Engineer: The target is a PAAR domain-containing protein from Paraburkholderia.

Target sequence: MSIRYDICNGDTTTAGGLVIATSTRDTLQHRAVAYEGDLVRCAKCNSTGKIVCNGAGARDRGPDGRMSALSGDWCVCNCSEPPRLIALQDRSGTHA

Starting minibinder: QSEKEEDREFERLAKRFIKRGGDEKLSEFLSRLAEAMGDKELEKLARKFRNAPKGDKIKALREIFAYLRKKGNLARILISYLKEQ

Modelled complex:
């Protein structure tokens, strides 16, 4: 079994991207928690992508109903192979 | 390697996924993708897929695949979904 970790503002991707999450209500260690549809700046393909959740399983949802992002979710940008999100923390996650 | 291989992979995965009753989950995914991307055309195509009769689901999905390929080569996300779910 592996753990998928919560994604927050400032986390990265397999293509060296930067997750941009701006919620002030939902934070983890003082960083905003990211949700599906949040932006990712992808330096590899020089575009701004969006988070799209990958996989089944229970997801926390924010007040606007969007699913919370986890490590391994997709960054949908201009890369020919979609990068995957990488969490910089290992304190909070979900067993998959 | 190329588009022909990708087309064959898509066809195999799509037919398998829909034959096993995955069309409702796929409809939900396509709607989430359209909303996340803010893409109204994809939203229309996703609704068409949702509303298509079972015998037309593959045809509707081919339209989406072609659309995603033209829009920034995003067809890989659909293939990844079909493969991993």
């Amino acid at each position: 079994m592996s753990i998928r970790y919560d994604i927050c503002n400032g986390d990265t991707t397999t293509a060296g991207g930067l997750v941009i999450a701006t919620s002030t209500r939902d934070t983890l260690q003082h960083r905003a928690v990211a949700y599906e549809g949040d932006l990712v700046r992808c330096a590899k393909c020089n575009s701004t992508g969006k988070i799209v959740c990958n996989g089944a399983g229970a997801r926390d949802r924010g007040p606007d109903g969007r699913m919370s992002a986890l490590s391994g979710d997709w960054c949908v940008c201009n890369c020919s192979e979609p990068p995957r999100l990488i969490a910089l923390q290992d304190r909070s996650g979900t067993h998959a | 390697q190329s588009e022909k291989e990708e087309d064959r992979e898509f066809e195999r995965l799509a037919k398998r996924f829909i034959k096993r009753g995955g069309d409702e989950k796929l409809s939900e995914f396509l709607s989430r993708l359209a909303e996340a991307m803010g893409d109204k055309e994809l939203e229309k195509l996703a609704r068409k897929f949702r509303n298509a009769p079972k015998g037309d689901k593959i045809k509707a999905l081919r339209e989406i695949f072609a659309y995603l390929r033209k829009k920034g080569n995003l067809a890989r996300i659909l293939i990844s979904y079909l493969k991993e779910q």

Analyst: Every structure and outcome here reflects a computed view of the interface, not a laboratory measurement.

Engineer: What does changing the binder's isoleucine 77 to alanine, serine 80 to alanine and lysine 83 to arginine do to binding?

Analyst: It greatly weakens predicted binding, leaving no reliable pose. Ile77 lies against target Trp74, Val76 and Pro82, and Ser80 against Trp74, while Lys83 has no steady contact. Shrinking Ile77 may uncover that nonpolar patch, though the effects cannot be separated.

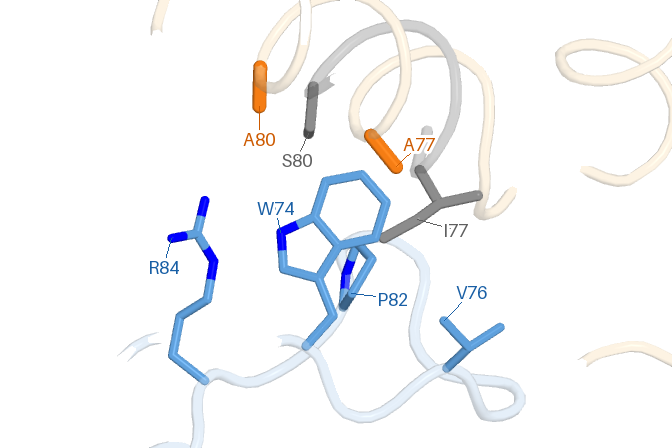
Isoleucine 77 to alanine and serine 80 to alanine, with old side chains gray, new ones orange, and target Trp74, Val76, Pro82 and Arg84 blue. Dashes in these pictures mark polar contacts in a single prediction; the discussion ignores those that don't recur across predictions.

Engineer: How does phenylalanine 29 to histidine affect recognition of the target?

Analyst: Predicted recognition suffers badly. Phe29 rests on target Val52 and Trp74, whereas the histidine variant cannot be placed confidently. A smaller, more polar ring probably suits this greasy surface poorly.

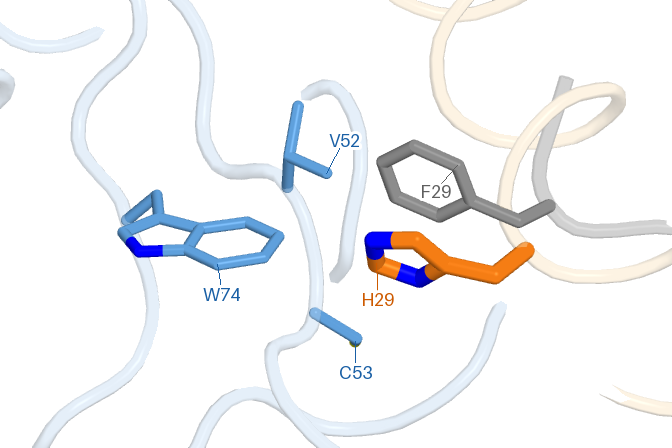
Phenylalanine 29 to histidine, beside target Val52, Cys53 and Trp74.

Engineer: Predict the consequence for engagement of arginine 32 to glutamine, tyrosine 81 to serine and glutamate 84 to glycine.

Analyst: Probably far weaker engagement, with no dependable pose computed. Binder Arg32 and Glu84 form salt bridges with target Glu36 and Arg84, respectively, and Tyr81 leans on target Trp74. Both charges and the ring disappear together, so any could matter.

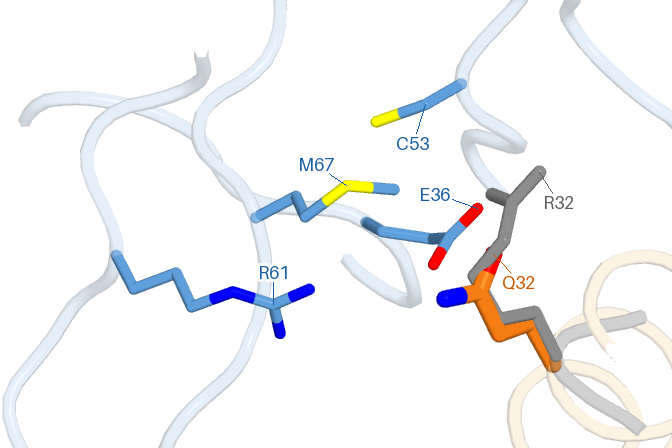
Arginine 32 to glutamine, overlaid on the earlier pose near target Glu36 and Met67.

Engineer: Following arginine 32 to lysine, isoleucine 77 to glutamate and glutamate 84 to tyrosine, how does the candidate compare with the best design so far?

Analyst: It is predicted to bind much worse, and its placement is uncertain. Lysine keeps the positive charge, but tyrosine cannot form the salt bridge to target Arg84, and glutamate would bring a charge onto the target's nonpolar patch.

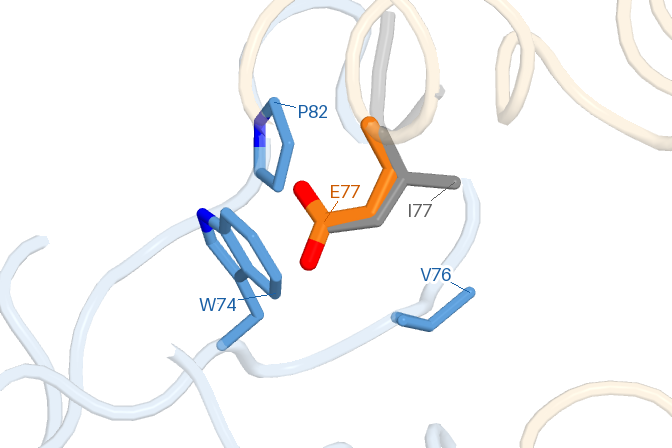
Isoleucine 77 to glutamate, overlaid on the earlier pose near target Trp74, Val76 and Pro82.

Engineer: True or false: glutamate 84 to isoleucine makes binding less tight.

Analyst: True, far less tight in the prediction, with no convincing pose. Glu84 hydrogen-bonds to target Asn54 and pairs with target Arg84. Isoleucine can do neither, which suggests these polar links help anchor the binder.

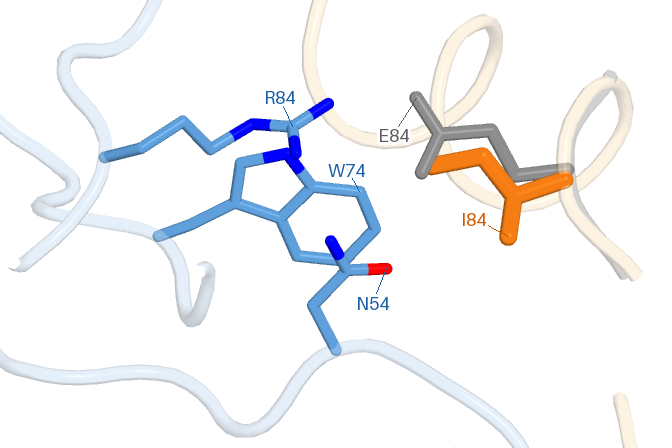
Glutamate 84 to isoleucine, beside target Asn54, Trp74 and Arg84.

Engineer: What do leucine 61 to alanine, isoleucine 77 to alanine and glutamate 84 to aspartate do to binding?

Analyst: They sharply weaken modelled binding and leave the pose unresolved. Leu61 has no steady target contact but might support the fold. Ala77 offers less nonpolar surface, and aspartate may be too short to reach Glu84's partners.

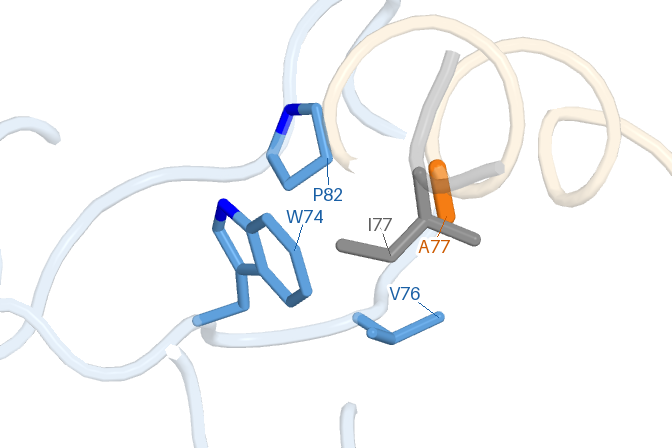
Isoleucine 77 to alanine, beside target Trp74, Val76 and Pro82.

Engineer: I wonder how leucine 33 to tyrosine, isoleucine 77 to lysine and glutamine 85 to histidine affect recognition.

Analyst: Recognition is expected to suffer greatly, so the starting design remains the best so far. Leu33 touches target Val52, and Gln85 hydrogen-bonds to target Asn54. No trustworthy pose emerges, but tyrosine might crowd its site, histidine might lose that bond, and lysine would face nonpolar residues.

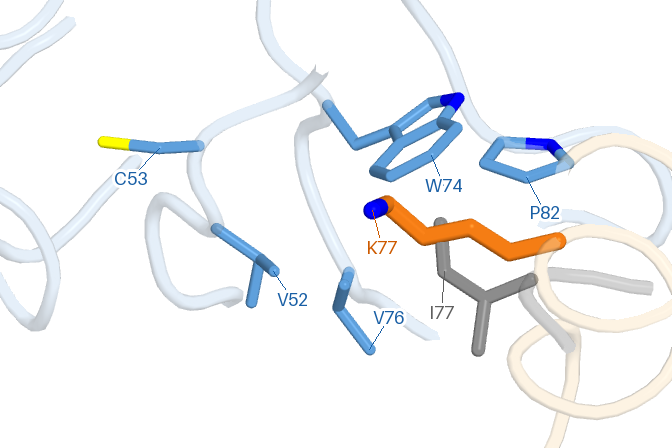
Isoleucine 77 to lysine, overlaid on the earlier pose near target Trp74, Val76 and Pro82.

Engineer: Predict engagement after alanine 36 to valine, tyrosine 67 to histidine and serine 80 to alanine.

Analyst: Stronger engagement is predicted, and all three replacements carry forward. Val36 keeps the backbone hydrogen bond to target Lys50 and adds packing against target Glu36, Gly37 and Lys50. Ala80 retains target Trp74 and reaches Pro82, while position 67 makes no steady contact either way. The added packing may outweigh binder Leu33 losing target Val52 and binder Met37 losing target Lys50, but no single replacement can be credited.

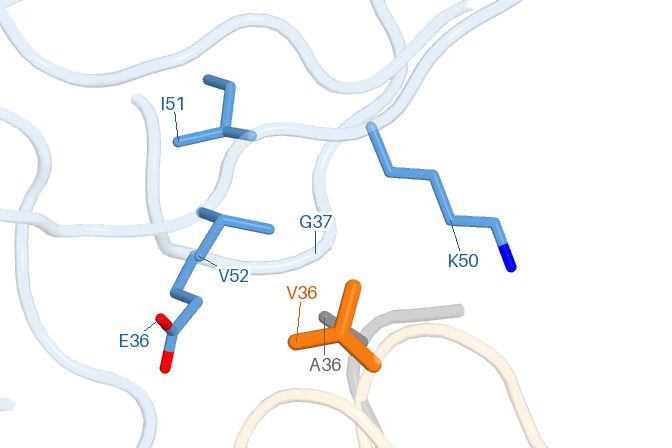
Alanine 36 to valine, beside target Glu36, Gly37 and Lys50.

Engineer: Following arginine 32 to glutamate, how does the candidate compare with this new best design?

Analyst: Its computed binding is far worse. Arg32 forms a salt bridge with target Glu36, hydrogen-bonds to the target's Cys53 backbone and touches its Met67. Glutamate loses these and sets a negative charge beside Glu36, probably repelling it. Binder Leu33 regains target Val52, apparently to little avail.

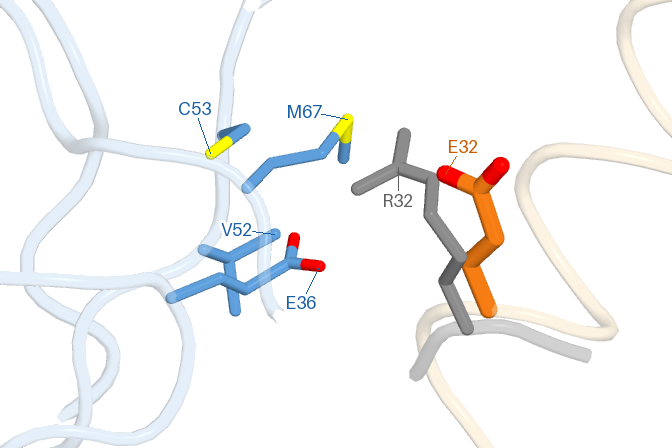
Arginine 32 to glutamate, beside target Glu36, Cys53 and Met67.

Engineer: True or false: glutamate 35 to valine loosens binding.

Analyst: False; it is predicted to bind more tightly, and the replacement is kept. Neither residue touches the target steadily, so the contacts do not explain the gain.

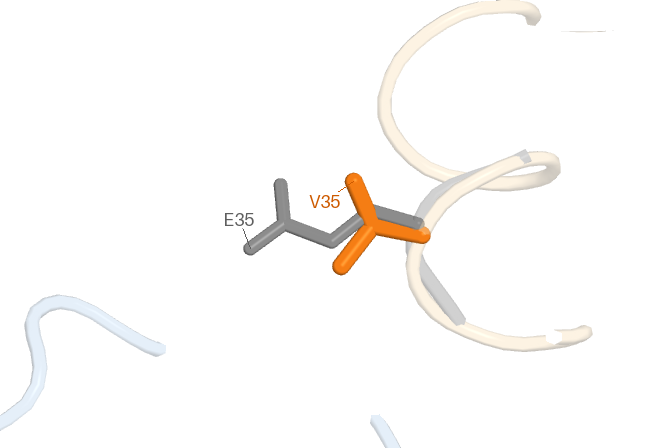
Glutamate 35 to valine, with no target residue close enough to draw.

Engineer: What do arginine 32 to lysine, asparagine 73 to aspartate and leucine 74 to histidine do to binding?

Analyst: They weaken predicted binding greatly. Lys32 keeps arginine's polar links but loses target Met67. Asn73 hydrogen-bonds to the target's Cys79 backbone, whereas aspartate only grazes target Ser80, perhaps because its side chain cannot donate a hydrogen bond. His74 makes fuller contact with target Val76 and bonds to the Cys77 backbone, yet binder Phe29 loses target Val52, and binder Val36 loses target Gly37.

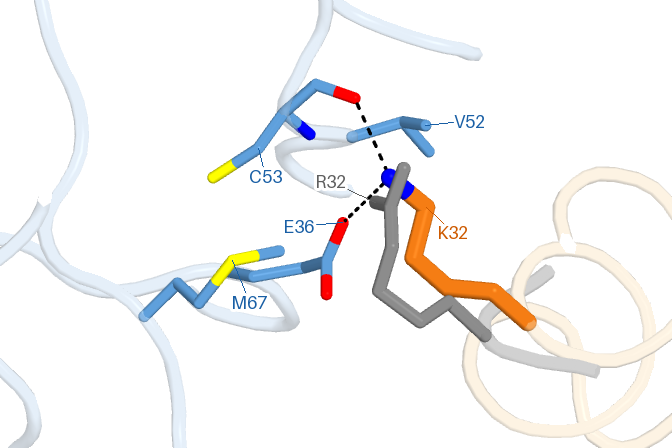
Arginine 32 to lysine, beside target Glu36, Cys53 and Met67.

Engineer: How is recognition affected by valine 36 to alanine, methionine 37 to tyrosine and glutamate 84 to serine?

Analyst: Modelled recognition suffers severely. Where Met37 only brushes target Val76, tyrosine bonds to its backbone and rests on target Lys50. However, Ala36 keeps only its backbone hydrogen bond, Ser84 loses glutamate's polar links, and binder Phe29 leaves target Trp74. Those losses plausibly dominate.

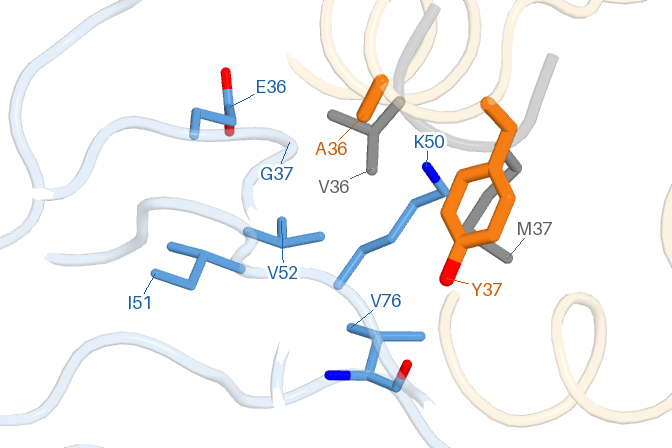
Valine 36 to alanine and methionine 37 to tyrosine, beside target Glu36, Gly37, Lys50 and Val76.

Engineer: Predict the consequence of isoleucine 77 to phenylalanine, alanine 80 to glycine and glutamate 84 to serine.

Analyst: Much weaker engagement is expected. Phe77 keeps isoleucine's partners and adds target Cys75, and binder Leu33 gains target Val76. But Gly80 loses target Trp74 and may loosen its helix, while Ser84 again forfeits the salt bridge. Hydrogen bonds from binder Val36 and Asn73 to target Lys50 and Cys79 also vanish.

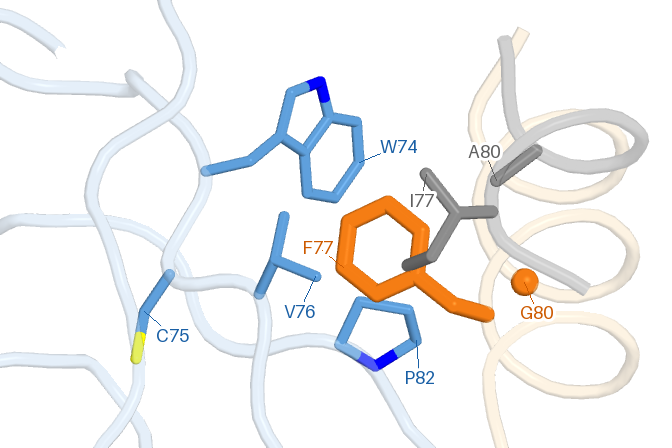
Isoleucine 77 to phenylalanine and alanine 80 to glycine, beside target Trp74, Cys75, Val76 and Pro82.

Engineer: Following lysine 19 to arginine, serine 27 to alanine and glycine 72 to methionine, how does the candidate compare with the best design so far?

Analyst: It is predicted to bind better, and all three carry forward. Positions 19 and 27 have no steady target contact before or after. Neither does Gly72, but methionine reaches from that loop to target Val76 and Cys77, plausibly extending the nonpolar interface, though its effect is not isolated. Binder Asn73 gains a hydrogen bond to the target's Cys75 backbone, and binder Leu33 and Met37 settle against target Val52 and Val76, respectively, while binder Val36 loses target Gly37.

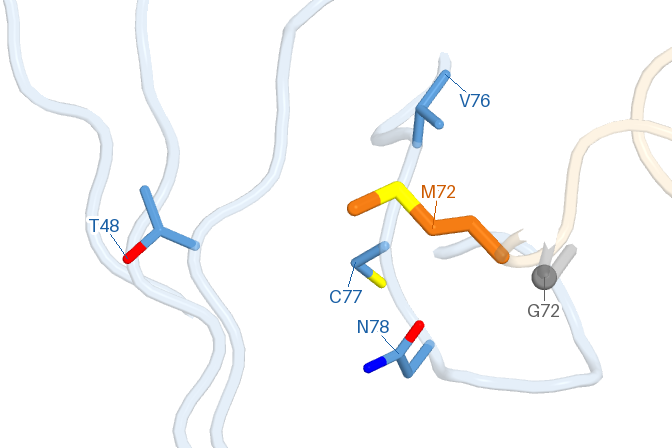
Glycine 72 to methionine, with the old binder overlaid on the new pose near target Thr48, Val76, Cys77 and Asn78.

Engineer: True or false: the candidate with serine 31 to leucine, asparagine 73 to tyrosine and alanine 80 to serine binds less tightly.

Analyst: True, much less tightly by prediction. Asn73 hydrogen-bonds to the target backbone at Cys75, Cys77 and Cys79. Tyrosine merely lies against target Asn78 and Cys79, and binder Met72 loses its contacts too. Position 31 still lacks steady contact, Ser80 still touches target Trp74, and binder Val36 gains packing, so the disrupted loop is the likeliest cause.

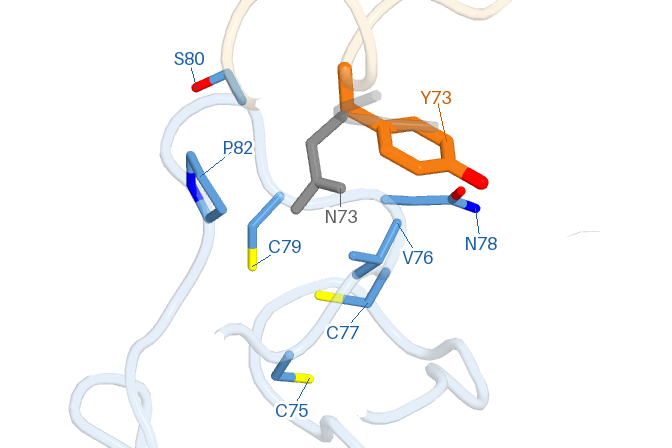
Asparagine 73 to tyrosine, beside target Cys75, Cys77, Asn78 and Cys79.

Engineer: What do valine 36 to arginine, arginine 76 to tryptophan and isoleucine 77 to glutamate do to binding?

Analyst: They greatly weaken computed binding, and no credible pose remains. Arg36 would put a long, positive side chain where valine fits against target Lys50. Tryptophan might disturb binder Arg76's contact with target Pro82, and Glu77 would again bring charge to the nonpolar patch.

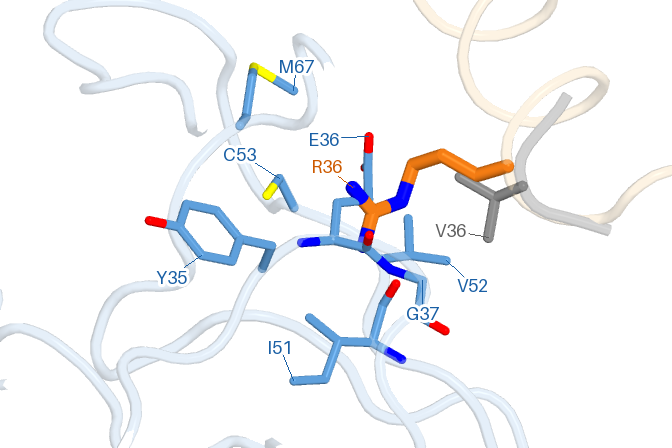
Valine 36 to arginine, overlaid on the earlier pose near target Glu36, Gly37 and Val52.

Engineer: Which design is best overall?

Analyst: The one combining lysine 19 to arginine, serine 27 to alanine, glutamate 35 to valine, alanine 36 to valine, tyrosine 67 to histidine, glycine 72 to methionine and serine 80 to alanine. It is predicted to bind far better than the starting design, with a confidently modelled interface.

Final sequence: QSEKEEDREFERLAKRFIRRGGDEKLAEFLSRLAVVMGDKELEKLARKFRNAPKGDKIKALREIFAHLRKKMNLARILIAYLKEQ

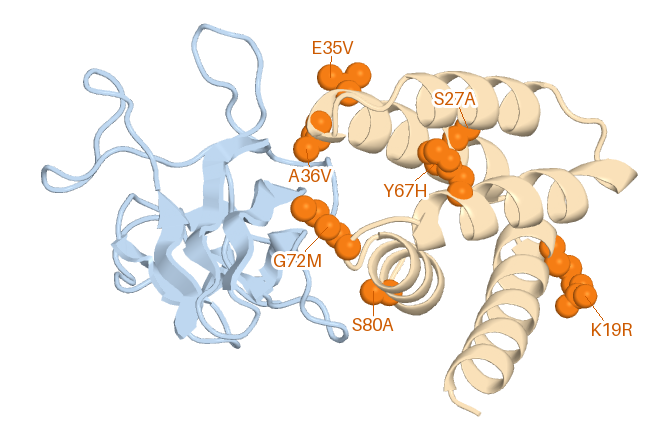
The whole final complex, with the target pale blue, the binder pale orange and side chains that differ from the start as orange spheres.

Engineer: What does this target want from a binder?

Analyst: The predictions favor nonpolar cover over target Val52, Trp74, Val76 and Pro82, supplied by the binder's aromatic Phe29 and Tyr81 and aliphatic Leu33 and Ile77. Around that patch, they favor arginine at binder position 32 opposite target Glu36, glutamate at 84 for target Asn54 and Arg84, and asparagine at 73 to hydrogen-bond with the target backbone. Binder Val36, Met72 and Ala80 provide packing, though each arrives with other replacements, and Val35 helps without steady contact.

The clearest things to avoid, from single replacements, are histidine at 29, a negative charge at 32 and isoleucine at 84. Combined replacements also argue, less directly, against shrinking or charging position 77, shortening Glu84 and giving up Asn73.